Fitting a nanobody to a helical face of a bacterial monooxygenase

A surface that mixes charged and nonpolar groups poses a double problem: a binder must shield the nonpolar groups from water while supplying partners for any charges it buries. The site considered here, on the antibiotic biosynthesis monooxygenase from Bradyrhizobium, was such a surface, with aspartate, glutamate and lysine lying beside aliphatic and aromatic residues, mostly on helices. All structures and binding effects described here were computed, and none was measured.

Target sequence: MIYVIATTPMKPENRDDFIKGHKACTAETLKEKGCLSYDGHVSVNNPNQYVVVERWETREDLNAHGRAPHMKVWREYSSQMKTAPTVIEIISDGKVERL

Starting nanobody (VHH): QVQLVESGGGLVQAGGSLRLSCAASGSISEILWMGWYRQAPGKQRELVAAITSSGNINYGDFVKGRFTISRGNAKNTVYLQMNSLSVEDTAVYYCAAIAIEKGGVLTMYWGQGTQVTVSS

This is the structural model for those sequences.
């Protein structure tokens, strides 16, 4: 199981545009092979910070997601809405416990 | 499917003006973004101007206030008013849209391109 945390600093003026486009991106991503969960969050304490929390069954499924046509469109759409590049953290060797 | 129809390109002398138009048609659930790109020979395609569904506008750095993007009343039409044109503005200009077709996926659409030629 692969966890991903993708953090994007949005331009304040593009927050609503970014969220709208990411909802459309999410709808397609949830149909992808091996997508276990995929959801975007706006930080309460940093309202221009957008965090996507993702779970993928395999690294291959995550890699295929990165090549997906809707992800290419998403990157083009969102490219002018950021103050810095998206930071992507991939967690693959972690033990997961549920309390 | 979604189609983009462009008009308004042509030949103009330096210092002159042109107005480009683009209309989107077809089975569209929502247009998220419309804009203009350009590509000169031997150069990469570059963003000229874009307007989002909420009305936010971005311009390429080279525009420097010379061009203005606007949206028609129906919101499926975009215009590019190009003023103070110079030879460096000579390129093929492409209308582009990011939209959702009815029942479809998020997709980027391109017009055929319209030539803008600025002579000295």
């Amino acid at each position: 199981m692969i966890y991903v945390i993708a953090t994007t600093p949005m331009k304040p003026e593009n927050r609503d545009d970014f969220i709208k486009g990411h909802k459309a991106c999410t709808a397609e991503t949830l149909k992808e092979k091996g997508c276990l969960s995929y959801d975007g969050h706006v930080s309460v304490n940093n309202p221009n910070q957008y965090v996507v929390v993702e779970r993928w069954e395999t690294r291959e499924d995550l890699n295929a997601h990165g090549r997906a046509p809707h992800m290419k469109v998403w990157r083009e759409y969102s490219s002018q809405m950021k103050t810095a590049p998206t930071v992507i953290e991939i967690i693959s060797d972690g033990k997961v416990e549920r309390l | 499917q979604v189609q983009l129809v462009e008009s308004g390109g042509g030949l103009v002398q330096a210092g002159g003006s042109l107005r480009l138009s683009c209309a989107a048609s077809g089975s569209i659930s929502e247009i998220l973004w419309m804009g203009w790109y350009r590509q000169a020979p031997g150069k990469q395609r570059e963003l000229v101007a874009a307007i989002t569904s909420s009305g936010n506008i971005n311009y390429g750095d080279f525009v420097k206030g010379r061009f203005t993007i606007s949206r028609g009343n129906a919101k499926n039409t975009v215009y590019l008013q190009m003023n103070s044109l110079s030879v460096e503005d000579t390129a093929v200009y492409y209308c582009a849209a990011i939209a959702i077709e009815k029942g479809g996926v998020l997709t980027m659409y391109w017009g055929q391109g319209t030539q803008v030629t600025v002579s000295s």

Residues are numbered sequentially along each chain, without an antibody scheme. In the starting model, the nanobody's first binding loop, CDR1, lay against target Lys20 and Tyr77. CDR2 gathered hydrogen bonds around target Asp17, and CDR3 laid nonpolar side chains over target Ala24, Val73 and their neighbours. Each mutant was made from, and compared with, the best design so far, called the current lead.

(1) Mutating Leu106 to Gln in CDR3 had a negative predicted effect. Gln still lay against target Ala24 and Val73, as Leu had, but binder Met108 lost its contact with that valine. A polar amide was probably a poor match for these hydrocarbon side chains, which could not replace its hydrogen bonds to water. The starting design remained the lead.

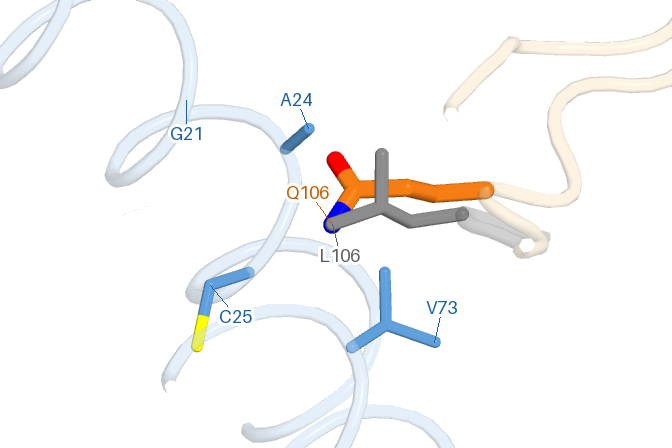
Binder Leu106 to Gln beside target Ala24 and Val73, with the old side chain gray, the new one orange and target residues blue. Here and below, any dashes link polar atoms that lie close in one sampled model; the discussion ignores those that don't recur across predictions.

(2) Leu32 to Lys in CDR1, with Ser53 to Thr and Ser54 to Asn in CDR2, was expected to give a weaker binder. Leu32 had rested on target Lys20 and Tyr77; Lys formed a salt bridge with target Asp17 but brought a like charge close to Lys20. The hydrogen bond from position 53 moved from target Lys20 to Asp17, and that from position 54 moved from Asp17 to Asn14. The nanobody shifted, gaining some contacts while its Thr52 lost hold of target Asp17. Repulsion and the rearranged network may both have contributed, and the mutations were dropped.

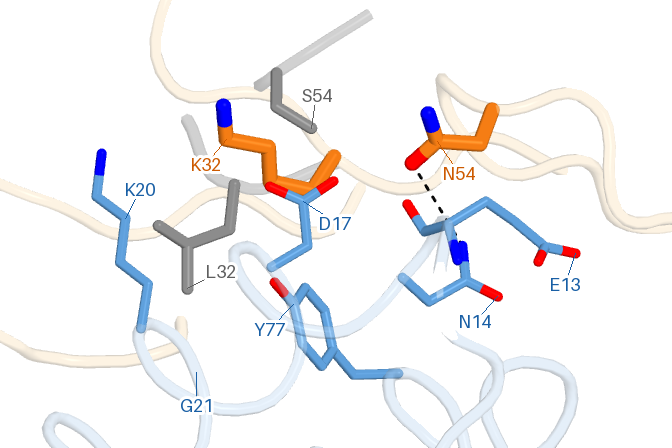
Binder Leu32 to Lys and Ser54 to Asn, with target Asn14, Asp17, Lys20 and Tyr77.

(3) For Leu106 to Phe, the predicted effect was positive. The ring kept leucine's contacts with target Ala24 and Val73 and also reached Cys25, His70 and Trp74, while its backbone formed a hydrogen bond to target Glu28. The larger, flat side chain apparently filled space between the helices that Leu had left open. This mutant became the current lead.

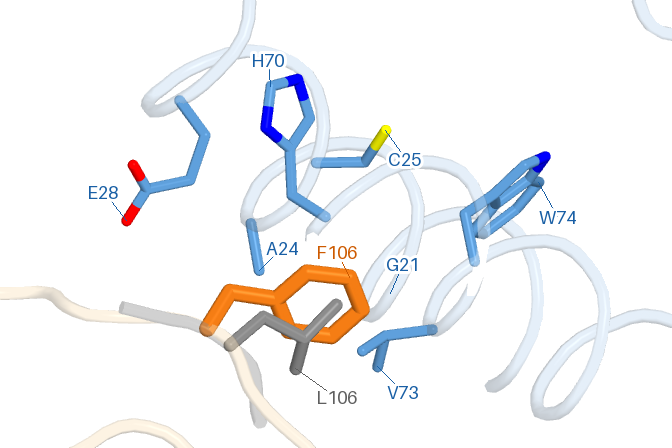
Binder Leu106 to Phe among target Ala24, Cys25, Glu28, His70, Val73 and Trp74.

(4) Changing the adjacent CDR3 residue, Val105 to Ile, left predicted binding about the same. Either side chain only grazed target Glu28, so the extra carbon probably had little surface to bury. The lead kept Val.

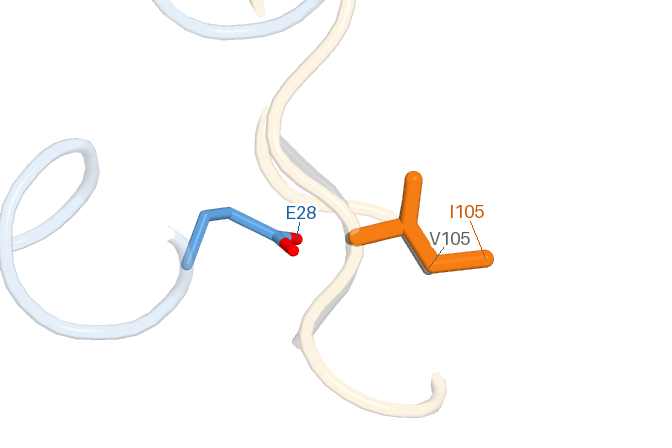
Binder Val105 to Ile beside target Glu28.

(5) A mutant combining Trp33 to Arg in CDR1 with Asn58 to Phe in CDR2 was expected to be a stronger binder. Arg lay against target Tyr77, as Trp had, and added a salt bridge to target Glu76 and a hydrogen bond to its backbone. Asn58 had touched only target Gln80, whereas Phe also covered Asn14 and Met81. Charge pairing, broader packing or both could explain the gain. Both mutations passed into the new lead.

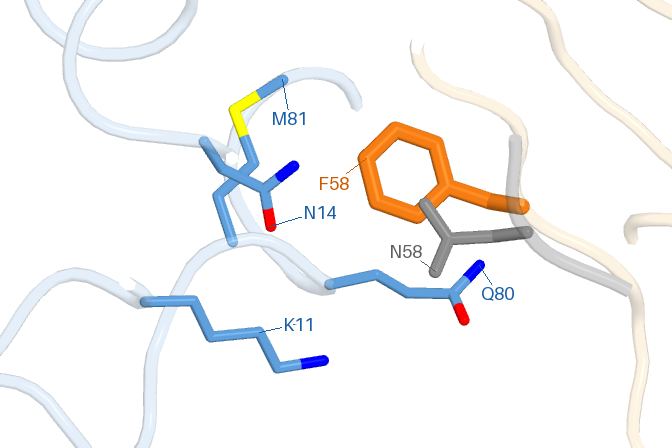
Binder Asn58 to Phe with target Asn14, Gln80 and Met81.

(6) The predicted effect of Arg33 to Gln, together with Ile57 to Thr in CDR2, was neutral. Gln gave up the bonds to target Glu76 but stayed against Tyr77 and hydrogen-bonded to its backbone, while binder Ile98 gained contact with Glu76. Neither residue at position 57 engaged the target steadily. The salt bridge thus seemed replaceable, although the lead was unchanged.

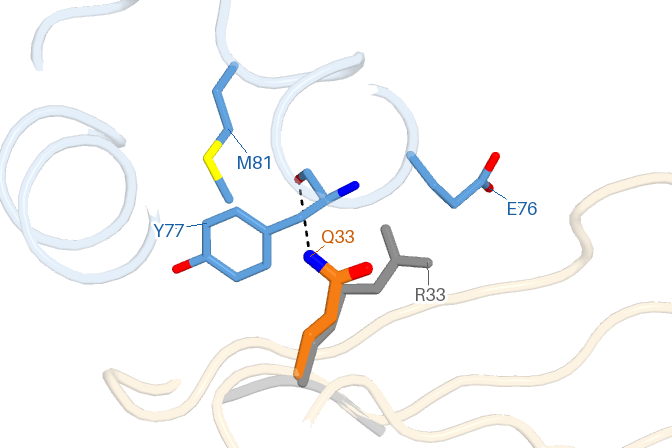
Binder Arg33 to Gln with target Glu76, Tyr77 and Met81.

(7) Pairing Ile57 to Thr with Val105 to Ile made no appreciable difference to predicted binding. Position 57 again had no lasting contact, and position 105 merely brushed target Glu28 before and after. Neither mutation was kept.

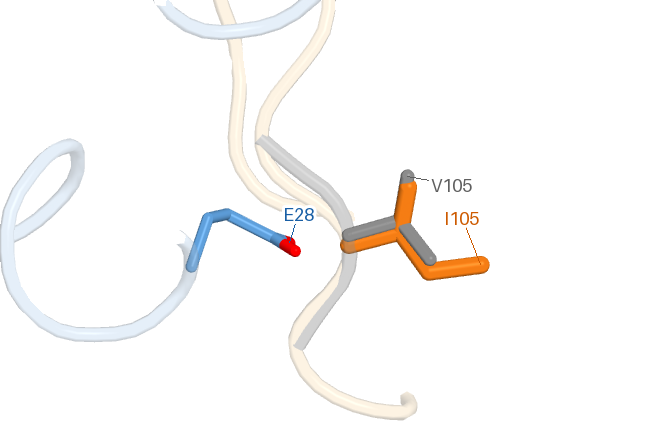
Binder Val105 to Ile near target Glu28.

(8) With Phe106 to Lys, the nanobody was expected to be a far weaker binder. Lys retained contact with target Ala24 and Val73 and donated a hydrogen bond to the backbone of Gly21, but it lost Cys25, Glu28, His70 and Trp74. Binder Ile100 also parted from target Ala24. The new bond probably could not repay the loss of ring packing and the cost of partly burying a charge, and the lead retained Phe.

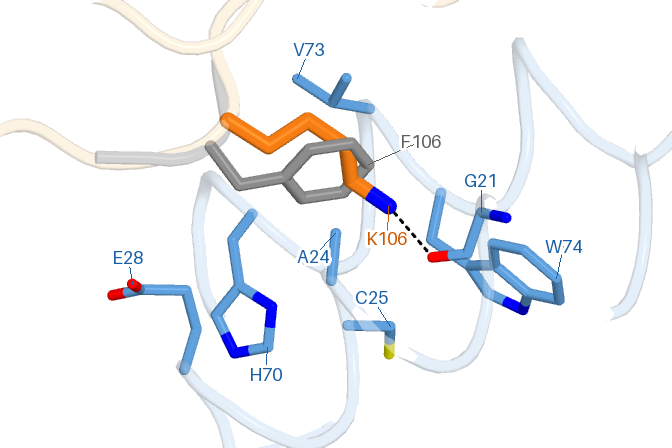
Binder Phe106 to Lys among target Gly21, Ala24, His70, Val73 and Trp74.

(9) Val105 to Ile, made alone in the current lead, was again neutral in its predicted effect. Contact with target Glu28 remained marginal, and Val stayed.

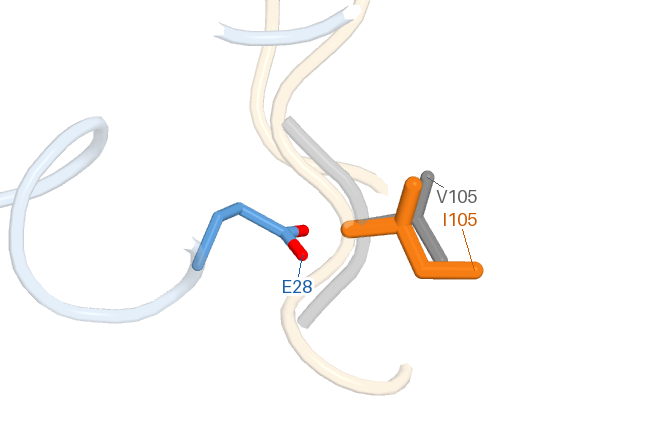
Target Glu28 and the binder mutation Val105 to Ile.

(10) Arg33 to Gln, combined with Ile100 to Val and Val105 to Ile in CDR3, was expected to give a comparable binder. Gln again exchanged the bonds to target Glu76 for one to the Tyr77 backbone. The shorter Val100 scarcely reached target Ala24, on which Ile had rested, and position 105 remained peripheral. Loosening the Ala24 contact seemed tolerable in this combination, but the lead stood.

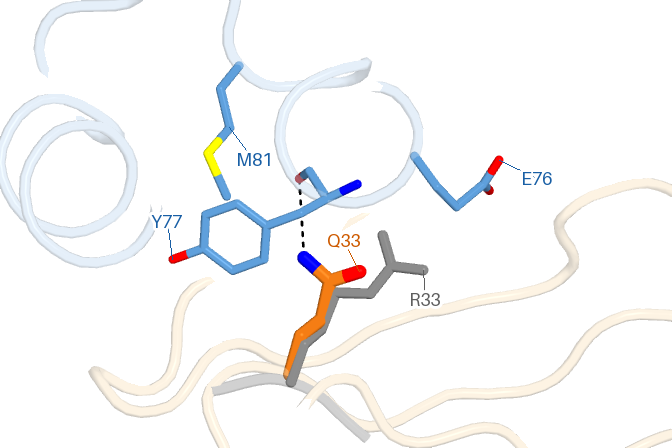
Binder Arg33 to Gln beside target Glu76 and Tyr77.

(11) Predicted binding held steady when Ile31 to Leu in CDR1 accompanied Ser54 to Gly and Val105 to Ile. Gly lacked the serine hydroxyl yet still hydrogen-bonded to target Asp17 through its backbone, which may explain the tolerance. Positions 31 and 105 made little or no contact in either form, and binder Glu30 gained packing against target Lys20. The mutant was not adopted.

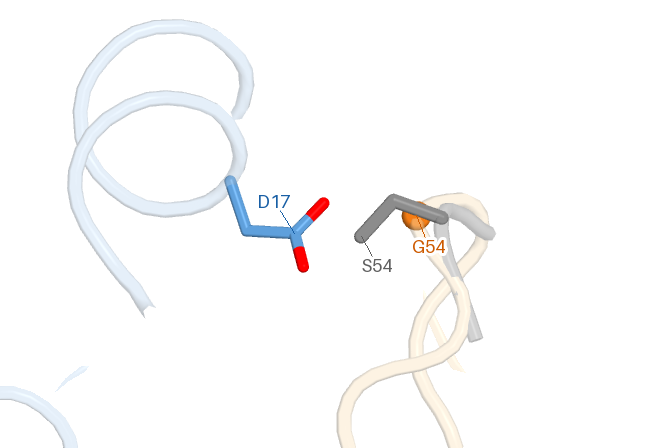
Binder Ser54 to Gly beside target Asp17.

(12) Ile98 to Lys and Phe106 to Met, both in CDR3, had a strongly negative predicted effect. The mutant could not be placed reliably on the target, so its contacts were unknown. In the lead, Ile98 lay on target Val73 and Tyr77, and Phe106 sat between the helices. Introducing a charge at one nonpolar patch while removing the ring from the other plausibly undermined the interface, but the effects could not be separated. Both mutations were discarded.

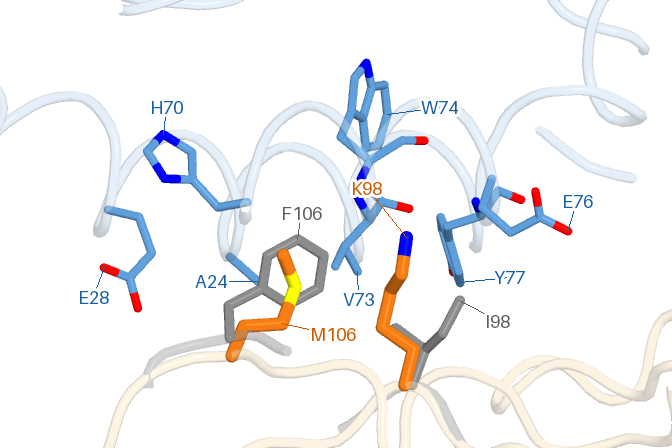
Binder Ile98 to Lys and Phe106 to Met, laid onto the current lead's pose, with target Ala24, Val73, Trp74 and Tyr77.

(13) The combination of Arg33 to Gln, Ser54 to Gly and, in CDR3, Ala99 to Val was expected to be a stronger binder. As before, Gln33 bonded to the backbone of target Tyr77 in place of Glu76, and Gly54 reached target Asp17 through its own backbone. Position 99 had no steady target contact as Ala or Val, so the contacts did not explain the gain. Val may have helped to shape the loop, but it was never tested alone. All three mutations were carried into the new lead.

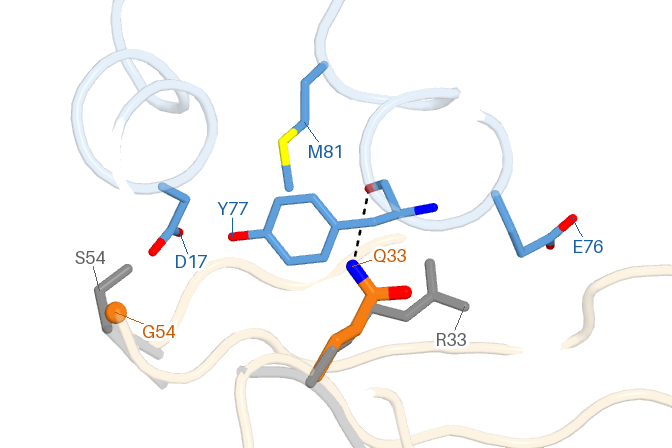
Binder Arg33 to Gln and Ser54 to Gly, with target Asp17, Glu76 and Tyr77.

(14) When Leu32 to Phe, Gly54 to Asn and Phe106 to Leu were made together, the predicted effect was negative. Phe32 added target Gly21 and Ala24 to its position's contacts, and Asn54 both bonded to and lay against target Asp17. Leu106, however, touched only target Val73, and binder Ile100 lost Ala24. Given the earlier comparison of Leu and Phe at 106, losing that ring was the likeliest cause. The lead was retained.

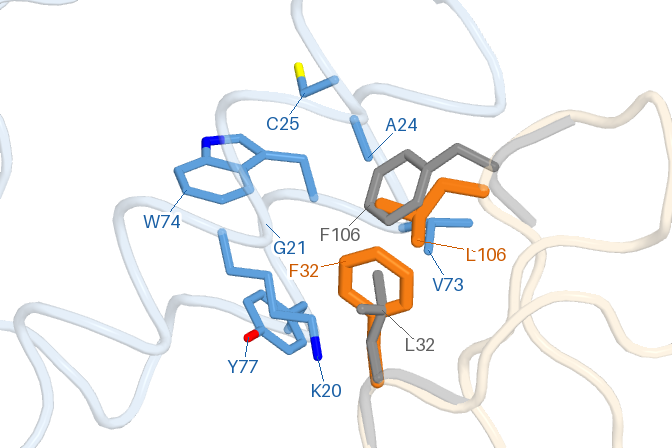
Binder Phe106 to Leu and Leu32 to Phe, with target Lys20, Ala24, Val73, Trp74 and Tyr77.

(15) A much weaker binder was expected from Phe58 to Ile together with Ile98 to Leu. Ile58 kept target Gln80 but lost Asn14 and Met81. Leu98 touched target Val73 and Tyr77 just as Ile had, while binder Phe106 lost target His70. Reduced coverage at 58 and altered branching at 98 could each have spoiled the fit, since even isomers fill space differently. Neither mutation was kept.

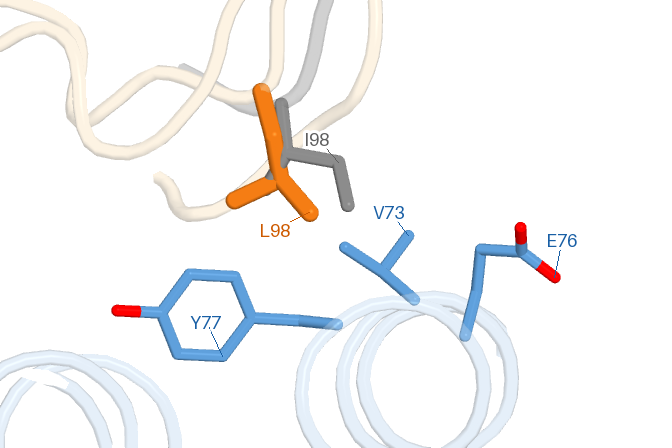
Binder Ile98 to Leu with target Val73, Glu76 and Tyr77.

(16) Leu32 to Phe with Phe58 to Ile had a negative predicted effect. Phe32 again extended to target Gly21 and Ala24, Ile58 again lost target Asn14 and Met81, and binder Phe106 lost packing against target Glu28 and His70. Ile58 was common to this mutant and the previous one, which suggested that the ring at 58 mattered. The milder decline here might have reflected retention of Ile98 or some compensation by Phe32. The lead did not change.

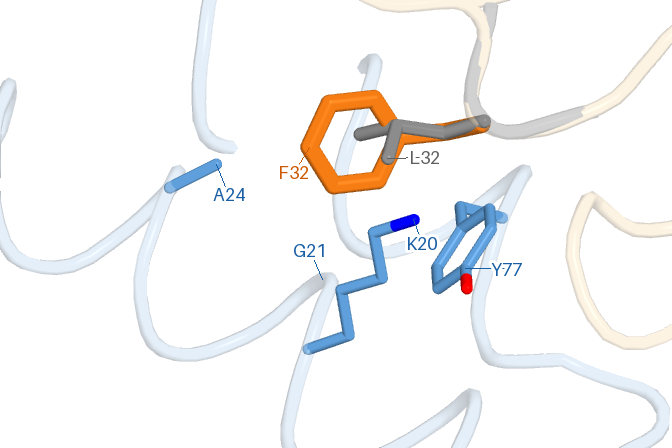
Binder Leu32 to Phe among target Lys20, Gly21, Ala24 and Tyr77.

(17) Gly54 to Asn, Ile100 to Val and Val105 to Ile together left predicted binding essentially unchanged. Asn maintained a hydrogen bond to target Asp17 and added packing there, Val100 drew back from target Ala24, and Ile105 only skimmed target Glu28. These changes may have been individually small or may have cancelled, and none was adopted.

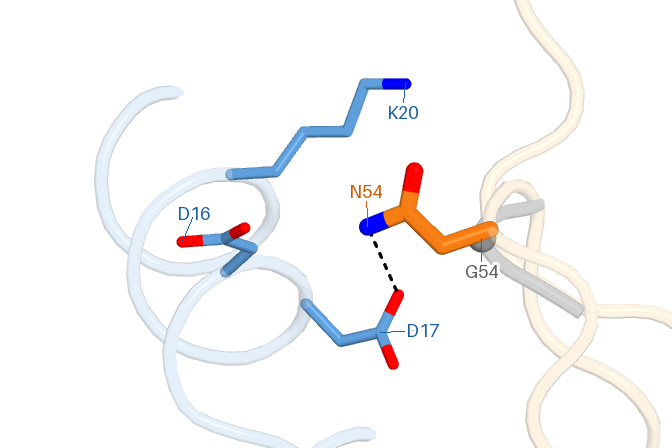
Binder Gly54 to Asn with target Asp16, Asp17 and Lys20.

The best design overall was mutant 13, which had a confidently modelled interface and was expected to be a far stronger binder than the starting nanobody. Its net mutations were Trp33 to Gln, Ser54 to Gly, Asn58 to Phe, Ala99 to Val and Leu106 to Phe.

Final sequence: QVQLVESGGGLVQAGGSLRLSCAASGSISEILQMGWYRQAPGKQRELVAAITSGGNIFYGDFVKGRFTISRGNAKNTVYLQMNSLSVEDTAVYYCAAIVIEKGGVFTMYWGQGTQVTVSS

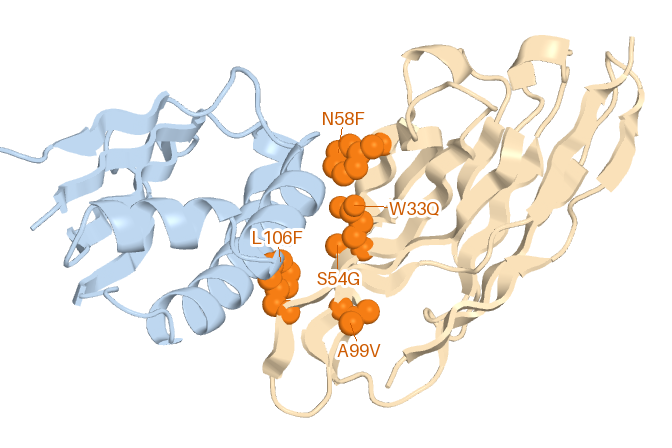
The final complex, with the target pale blue, the binder pale orange and side chains that differ from the start as orange spheres.

For this target, the predictions favored a binder with aromatic rings at two positions. The clearest was Phe106, lodged among target Ala24, Cys25, His70, Val73 and Trp74, where Leu, Gln and Lys all fared worse. Phe58, over target Asn14, Gln80 and Met81, was supported only by combined mutations, as was keeping Ile98 against target Val73 and Tyr77.

The favored design also satisfied the site's charges: binder Thr52, Asn56 and the Gly54 backbone bonded to target Asp17, binder Glu30 and Ser53 to target Lys20, and binder framework Tyr37 to target Glu76. Position 33 accepted Arg or Gln, each able to lie on target Tyr77 and bond to nearby backbone, while positions 31, 54, 57, 100 and 105 tolerated modest changes. The predictions argued against giving up either ring and, less directly, against placing lysine at 32, beside target Lys20, or in the nonpolar contact at 98.